The surface of L-ectoine synthase considered here posed an awkward chemical problem. It was rich in acidic side chains, much of it was loop with exposed backbone, and its nonpolar patches were small and scattered. A binder would have to balance charge pairing, hydrogen bonding and packing on a surface that water also suits. All structures and binding outcomes here were computed, with each verdict resting on a modelled interface and none on measurement.

Target sequence: MIVRSHKDAEKSAVEDDKWISRRYTLRKDGMGHSVHETYIKPGQELHMWYKNHTETVLCIDGEGQIEDLTEGGKWDLKPGVLYALDKHQQHILSSEKGMTVICTFSPALVGPETHDEQGSYPLLDDDGSVLKR

Starting binder, an 83-residue minibinder: SERIERKLNQLERVAELLARAYEKGADEEAIREIEKMLRKTARKIYKMAKENPELYREAYRIVARYGKRAEEIAREVAREVLQ

The binder met the target with two helices and the loop between them. Helix 1 ran from the strand around target Glu15, past Pro112, to the loop at Asp126 and Asp127. Helix 2 returned from target Val130 by way of Thr114 to Asp17.

The first round made A30G, early in helix 2, where the alanine had rested against target Ser129 and Val130. Predicted binding was improved. Gly30 only grazed target Leu124, Gly128 and Val130, while binder Gln10 and Arg13 left Pro112 and found new hydrogen bonds to the backbone of Glu15 and Lys11, respectively. Removing the methyl group may have let the helices settle differently. The mutation was kept.

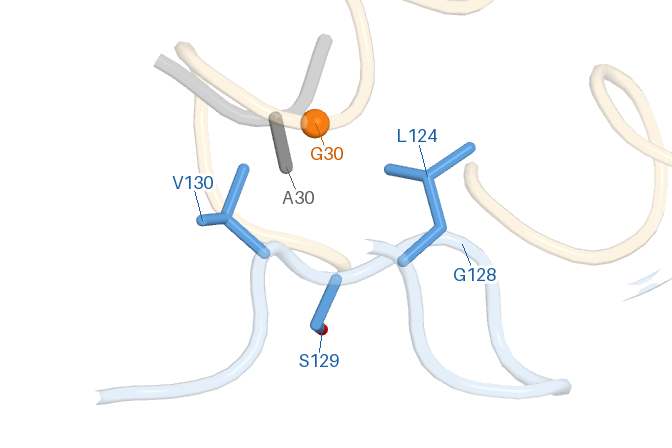
A30G beside target Leu124, Gly128, Ser129 and Val130, with the old side chain gray, the new one orange and target residues blue. The close-ups each come from a single predicted structure, whose polar contacts are dashed; some don't hold up in repeat predictions, and the text doesn't count them.

Round 2 added D27N/K36R. Asp27, in the binder's loop, had lain against target Ser129 and hydrogen bonded to the backbone of Val130; Lys36, on helix 2, had no lasting partner. The result was a predicted gain. Asn27 kept those contacts and added a hydrogen bond from its backbone to Ser129. Arg36 reached the backbone of target Thr114 and His115 and lay against Asp116, and binder Arg20 gained a salt bridge to Asp127. Arginine's broad array of donors suits exposed carbonyls, and shedding a negative charge plausibly suited this acidic site, but neither mutation was tested alone. Both were carried forward.

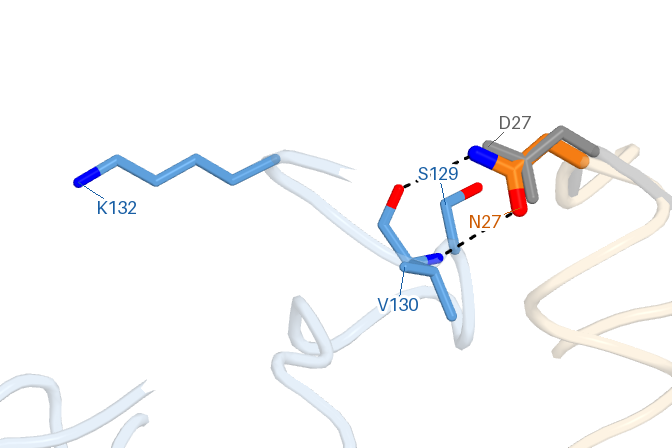
D27N with target Ser129, Val130 and Lys132.

Round 3 tried R13M on helix 1. The arginine had hydrogen bonded to the backbone of target Lys11, Ser12 and Ala13 and leaned on Ser12. Predicted binding was sharply reduced. Met13 retained only the packing, and binder Arg36 also lost its hold on the target, which a new salt bridge from binder Glu33 to Arg133 did not offset. A side chain without donors probably left the target backbone unsatisfied and may have shifted the whole binder. Arg13 stayed.

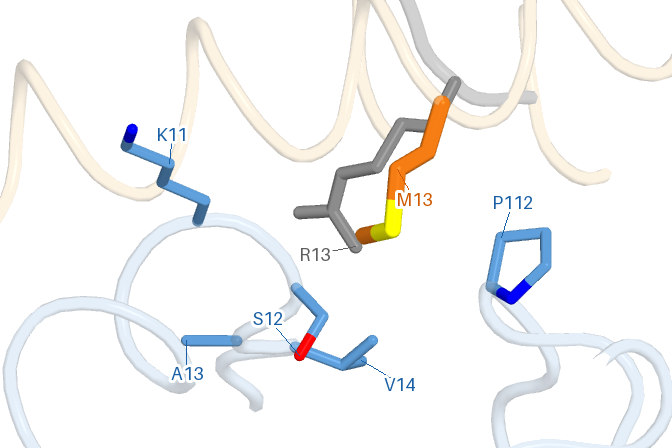
R13M near target Lys11, Ser12, Ala13 and Val14.

K7L/R20K/K44L followed in round 4. On helix 1, Lys7 had hydrogen bonded to the backbone of target Glu15, and Arg20 to that of Asp126 while also pairing with Asp127. On helix 2, Lys44 had formed a salt bridge with target Asp17. The combination was computed to be favorable. Leu7 now packed against Glu15 and Leu44 against Asp16, and Lys20 kept just the bond to Asp126. Leucine favors helices and can cover the carbon stems of acidic side chains, which may have outweighed the lost salt bridges, though the credit could not be divided. All three joined the best design so far.

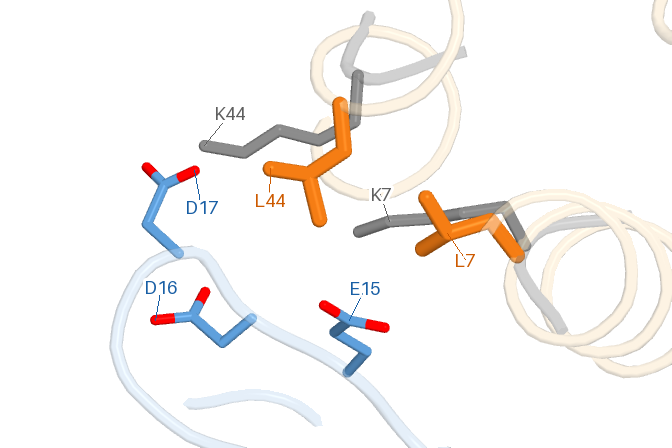
K44L and K7L beside target Glu15, Asp16 and Asp17.

Round 5 made R13N, replacing the arginine that bonded to the target backbone from Lys11 to Ala13. Predicted binding was unchanged. Asn13 still donated to Lys11, and binder Asn9 joined it there. Set beside the methionine result, this suggested that polarity mattered more here than length or charge. The mutation was not adopted.

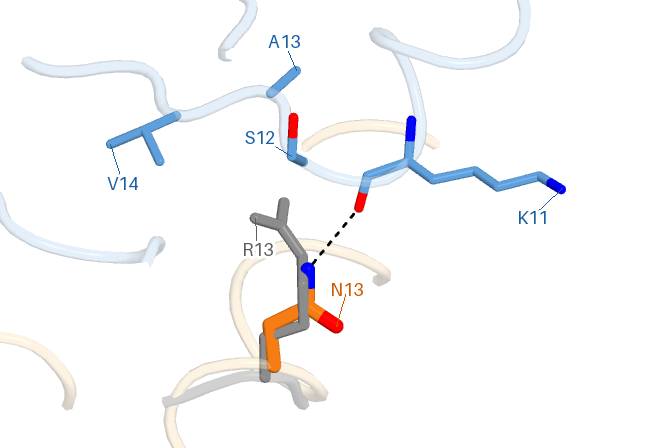
R13N with target Lys11, Ser12, Ala13 and Val14.

In round 6, G30M replaced the glycine that skimmed target Leu124 and the stretch from Gly128 to Val130. This brought a predicted loss. Met30 packed against target Pro122, Leu124 and Val130, but binder Ala26 came away from Gly128 and Ser129, and Lys20 lost its bond to Asp126. With glycine ahead of both alanine and methionine, the likely reading was that bulk here propped the binder away from the target loop. Gly30 was retained.

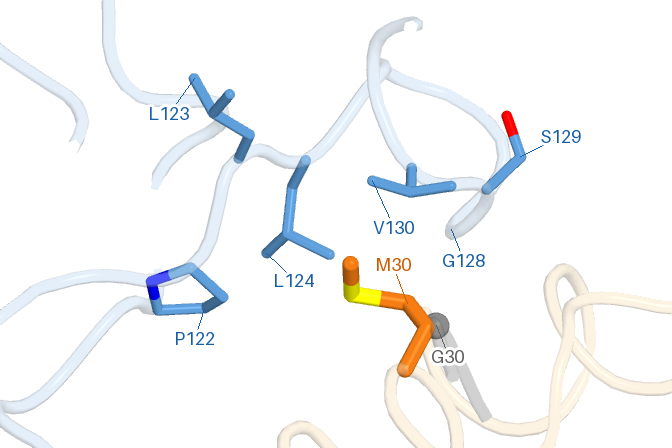
G30M among target Pro122, Leu124, Gly128, Ser129 and Val130.

Round 7 reversed a charge early in helix 2 with E29K. The glutamate had packed on target Val130 and paired with Lys132. Predicted binding stayed about level. Lys29 kept the packing without the salt bridge, implying that this ion pair contributed little. The design kept Glu29.

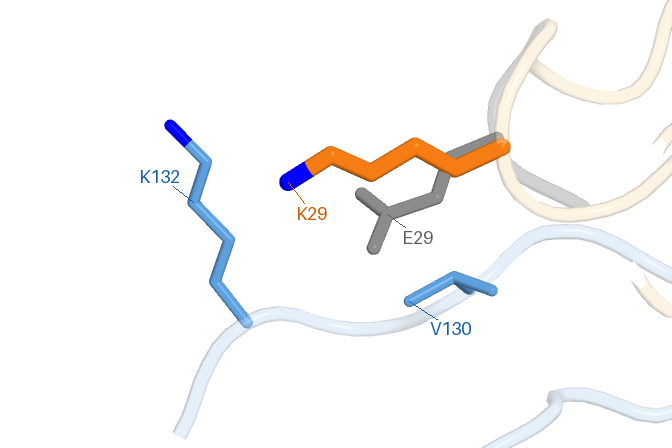
E29K with target Val130 and Lys132.

Round 8 combined N27V/E33W/R36N. Asn27 had held target Ser129 and Val130; Glu33, on helix 2, had rested on Pro122 close to the like charge of Asp116; and Arg36 had bonded to the backbone of Thr114 and His115. The set was computed to be strongly unfavorable. Trp33 lay against Asp116 and Pro122, but neither Val27 nor Asn36 kept a stable contact, and binder Lys20 let go of Asp126. Losing polar anchors in separate places was a likely cause, although the tryptophan could not be judged on its own. All three were discarded.

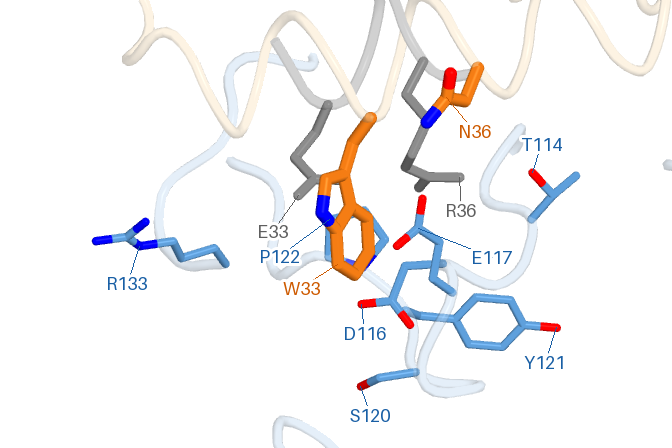
E33W and R36N near target Thr114, Asp116, Pro122 and Arg133.

R13K/R36H, in round 9, replaced the arginines that bonded to the target backbone at Lys11 to Ala13 and at Thr114 and His115. Predicted binding was reduced. Lys13 just brushed Lys11, to which binder Asn9 now bonded, and His36 made only glancing contact with His115 and Asp116. Histidine probably lacked the reach for arginine's bonds, but this round alone could not apportion the loss. Both arginines remained.

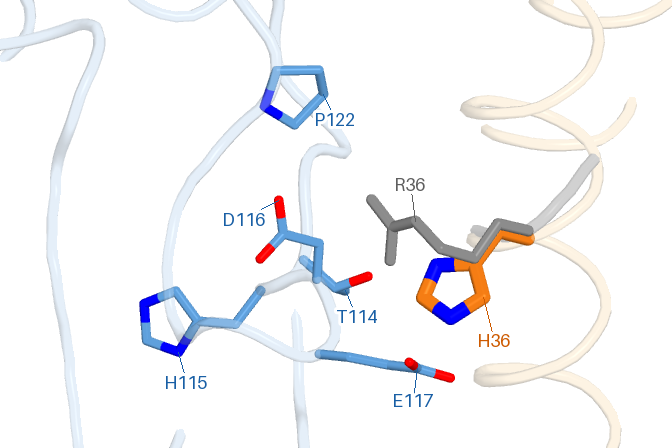
R36H beside target Thr114, His115 and Asp116.

Round 10 introduced N27T/M37L. Asn27 had hydrogen bonded to target Ser129 and Val130, and Met37, midway along helix 2, had covered Pro112 and Glu113. The pair produced a predicted loss and was dropped. Leu37 preserved that packing and extended it to Thr114, whereas Thr27 scarcely met its former partners and binder Ala26 left Gly128. The contacts pointed toward position 27, where valine, also branched next to the backbone, had likewise disengaged, but the leucine could not be excluded.

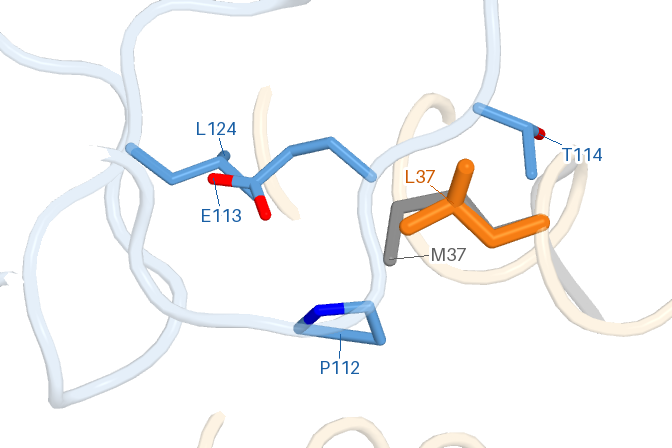
M37L with target Pro112, Glu113, Thr114 and Leu124.

Round 11 tested R13K/K47M, exchanging the arginine at the target's Lys11 to Ala13 backbone and a helix 2 lysine that had only grazed Asp17. There was no clear predicted gain or loss. Met47 had no consistent partner, and Lys13 again made faint contact while binder Asn9 bonded to target Lys11, perhaps compensating. The apparent tolerance of Lys13 made R36H the likelier source of the loss in round 9. Neither mutation was kept.

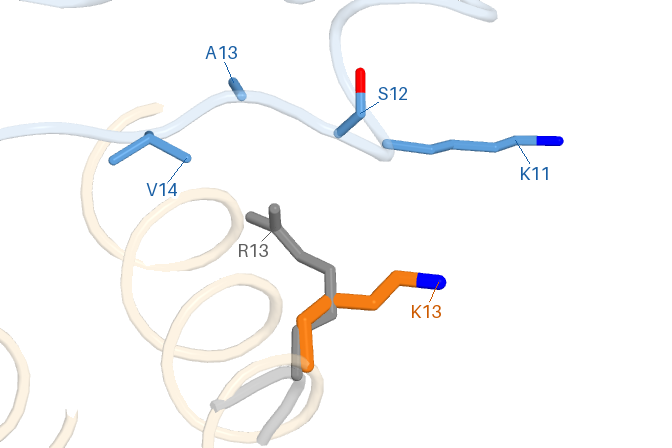
R13K near target Lys11, Ser12, Ala13 and Val14.

In round 12, L17Y enlarged a helix 1 residue that had packed against target Pro112. The mutation was computed to be neutral. Tyr17 spread over Val110, Pro112 and Gly128 and hydrogen bonded to the backbone of Asp125, but binder Val14 lost Pro112 and Lys40 lost its bond to His115. The new contacts may simply have been traded for old ones, and Leu17 stayed.

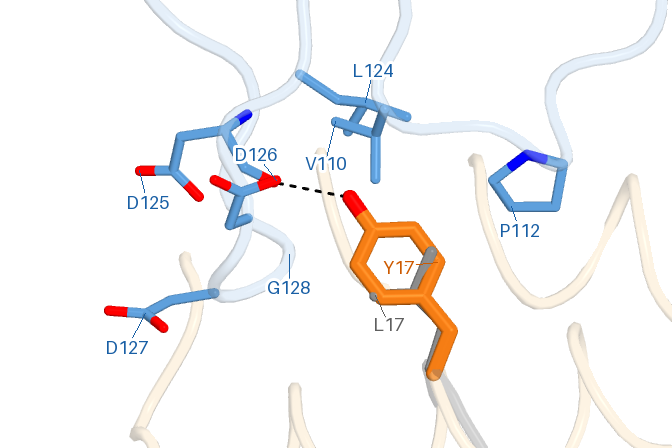
L17Y among target Val110, Pro112, Asp125 and Gly128.

Round 13 paired R13K/K40H. Arg13 had bonded to the target backbone from Lys11 to Ala13, and Lys40, on helix 2, had paired with Asp16 and bonded to the backbone of His115. Predicted binding was essentially unchanged. Lys13 and Asn9 behaved as before, while His40 hydrogen bonded to Asp16 and packed against it and Thr114. A different polar partner for Asp16 seemed to suffice. The best design so far stood.

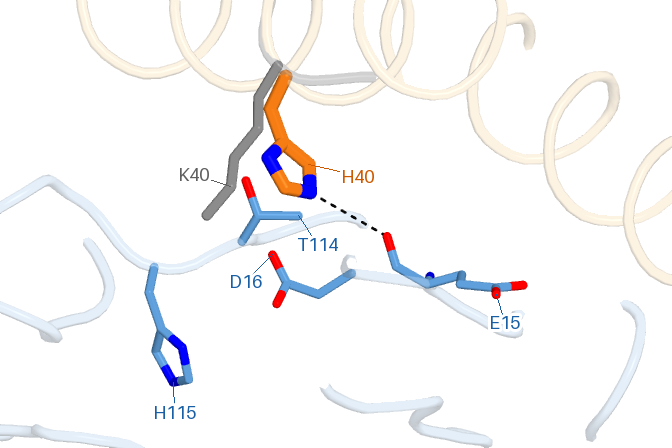
K40H with target Asp16, Thr114 and His115.

Round 14 made K47L, at the lysine lying just within reach of target Asp17. Predicted binding held steady. Leu47 made no lasting contact, and binder Lys40 gave up the His115 backbone and gained a salt bridge to Asp17. As with methionine, position 47 appeared too peripheral to matter, and the lysine was left in place.

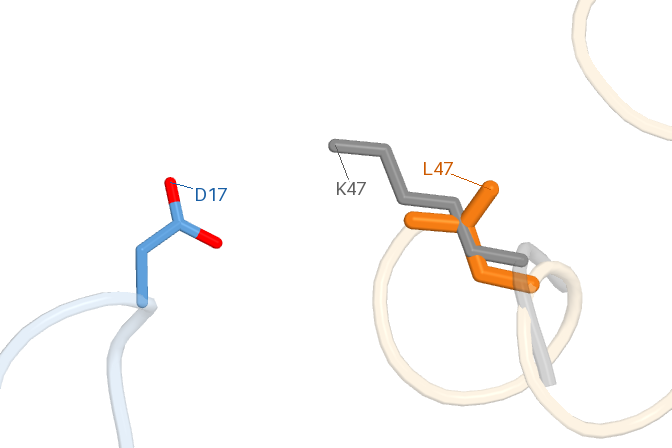
K47L and target Asp17.

Round 15 used E29D to shorten the acid that touched target Val130 and paired with Lys132. The computed effect was neutral. Asp29 preserved both interactions, so the extra length of glutamate seemed unnecessary. The mutation was not carried forward.

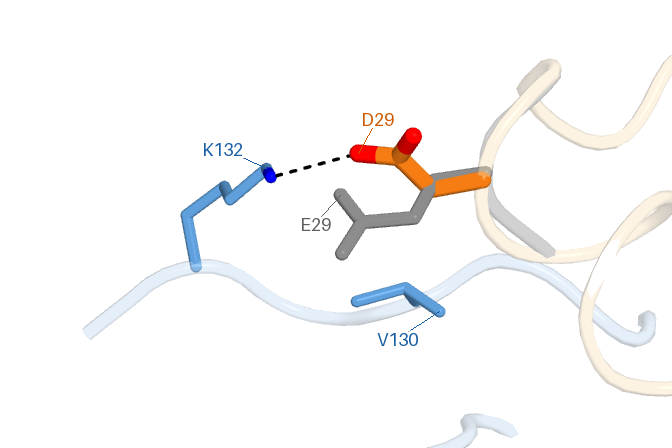
E29D beside target Val130 and Lys132.

E29W, in round 16, put an aromatic ring in place of the same partner of target Val130 and Lys132. Predicted binding was about the same, and Glu29 was retained. Trp29 gave up the salt bridge and lay against Val130 and Arg133. Acidic, basic and aromatic residues had all kept the Val130 contact and fared alike, suggesting an open, forgiving edge of the interface.

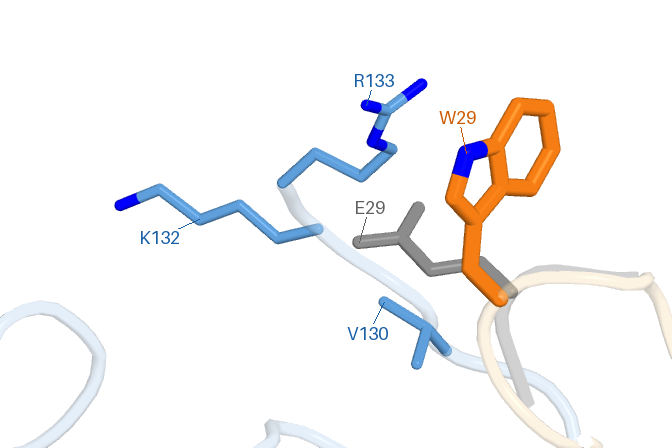
E29W with target Val130, Lys132 and Arg133.

Round 17 tried K20H/M37S. Lys20 had hydrogen bonded to the backbone of target Asp126, and Met37 had packed on Pro112 and Glu113. Together they left predicted binding unchanged. His20 rested on Asp127, and Ser37 both touched Pro112 and bonded to its backbone. Binder Glu33 moved away from Asp116 and bonded to the Thr114 backbone, while Val14 and Ile34 lost their packing. These exchanges may have cancelled, and neither mutation was adopted.

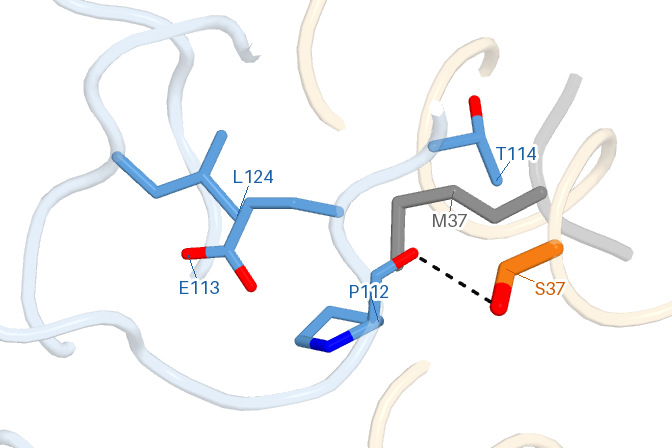
M37S near target Pro112, Glu113, Thr114 and Leu124.

The best design overall was the one reached in round 4, carrying K7L/R20K/D27N/A30G/K36R/K44L. It showed a large predicted gain over the start, and its interface was modelled with confidence.

Final sequence: SERIERLLNQLERVAELLAKAYEKGANEEGIREIERMLRKTARLIYKMAKENPELYREAYRIVARYGKRAEEIAREVAREVLQ

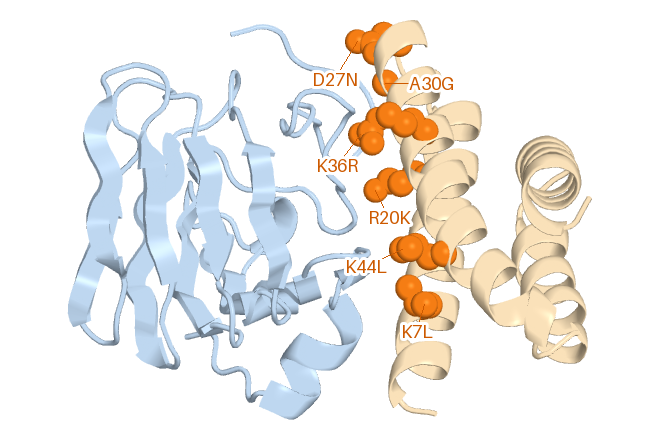
The whole final complex, with the target pale blue, the binder pale orange and side chains that differ from the start as orange spheres.

The predictions favored a binder that supplied hydrogen bonds to this target's exposed backbone and left room for its loops. Binder position 13 called for a polar donor facing target Lys11 to Ala13: arginine served, asparagine and apparently lysine were tolerated, and methionine was costly. Arg36 at target Thr114 and His115 and Asn27 at Ser129 and Val130 were the preferred anchors, and every variant replacing either brought a predicted loss, though always alongside other mutations. Position 30 did best as glycine. Leucines at 7 and 44, against target Glu15 and Asp16, were favored as a set with Lys20.

Binder Arg3 and Arg6 supplied salt bridges around target Glu10 and Glu15 but were never varied. Val14, Leu17 and Met37 covered target Pro112, with some latitude at 17 and 37, while position 40 accepted another polar residue and positions 29 and 47 were permissive. The predictions argued against bulk at 30, a nonpolar residue at 13, valine or threonine at 27 and short side chains at 36, and against assuming that an extra salt bridge or a larger patch of contact would by itself improve a design.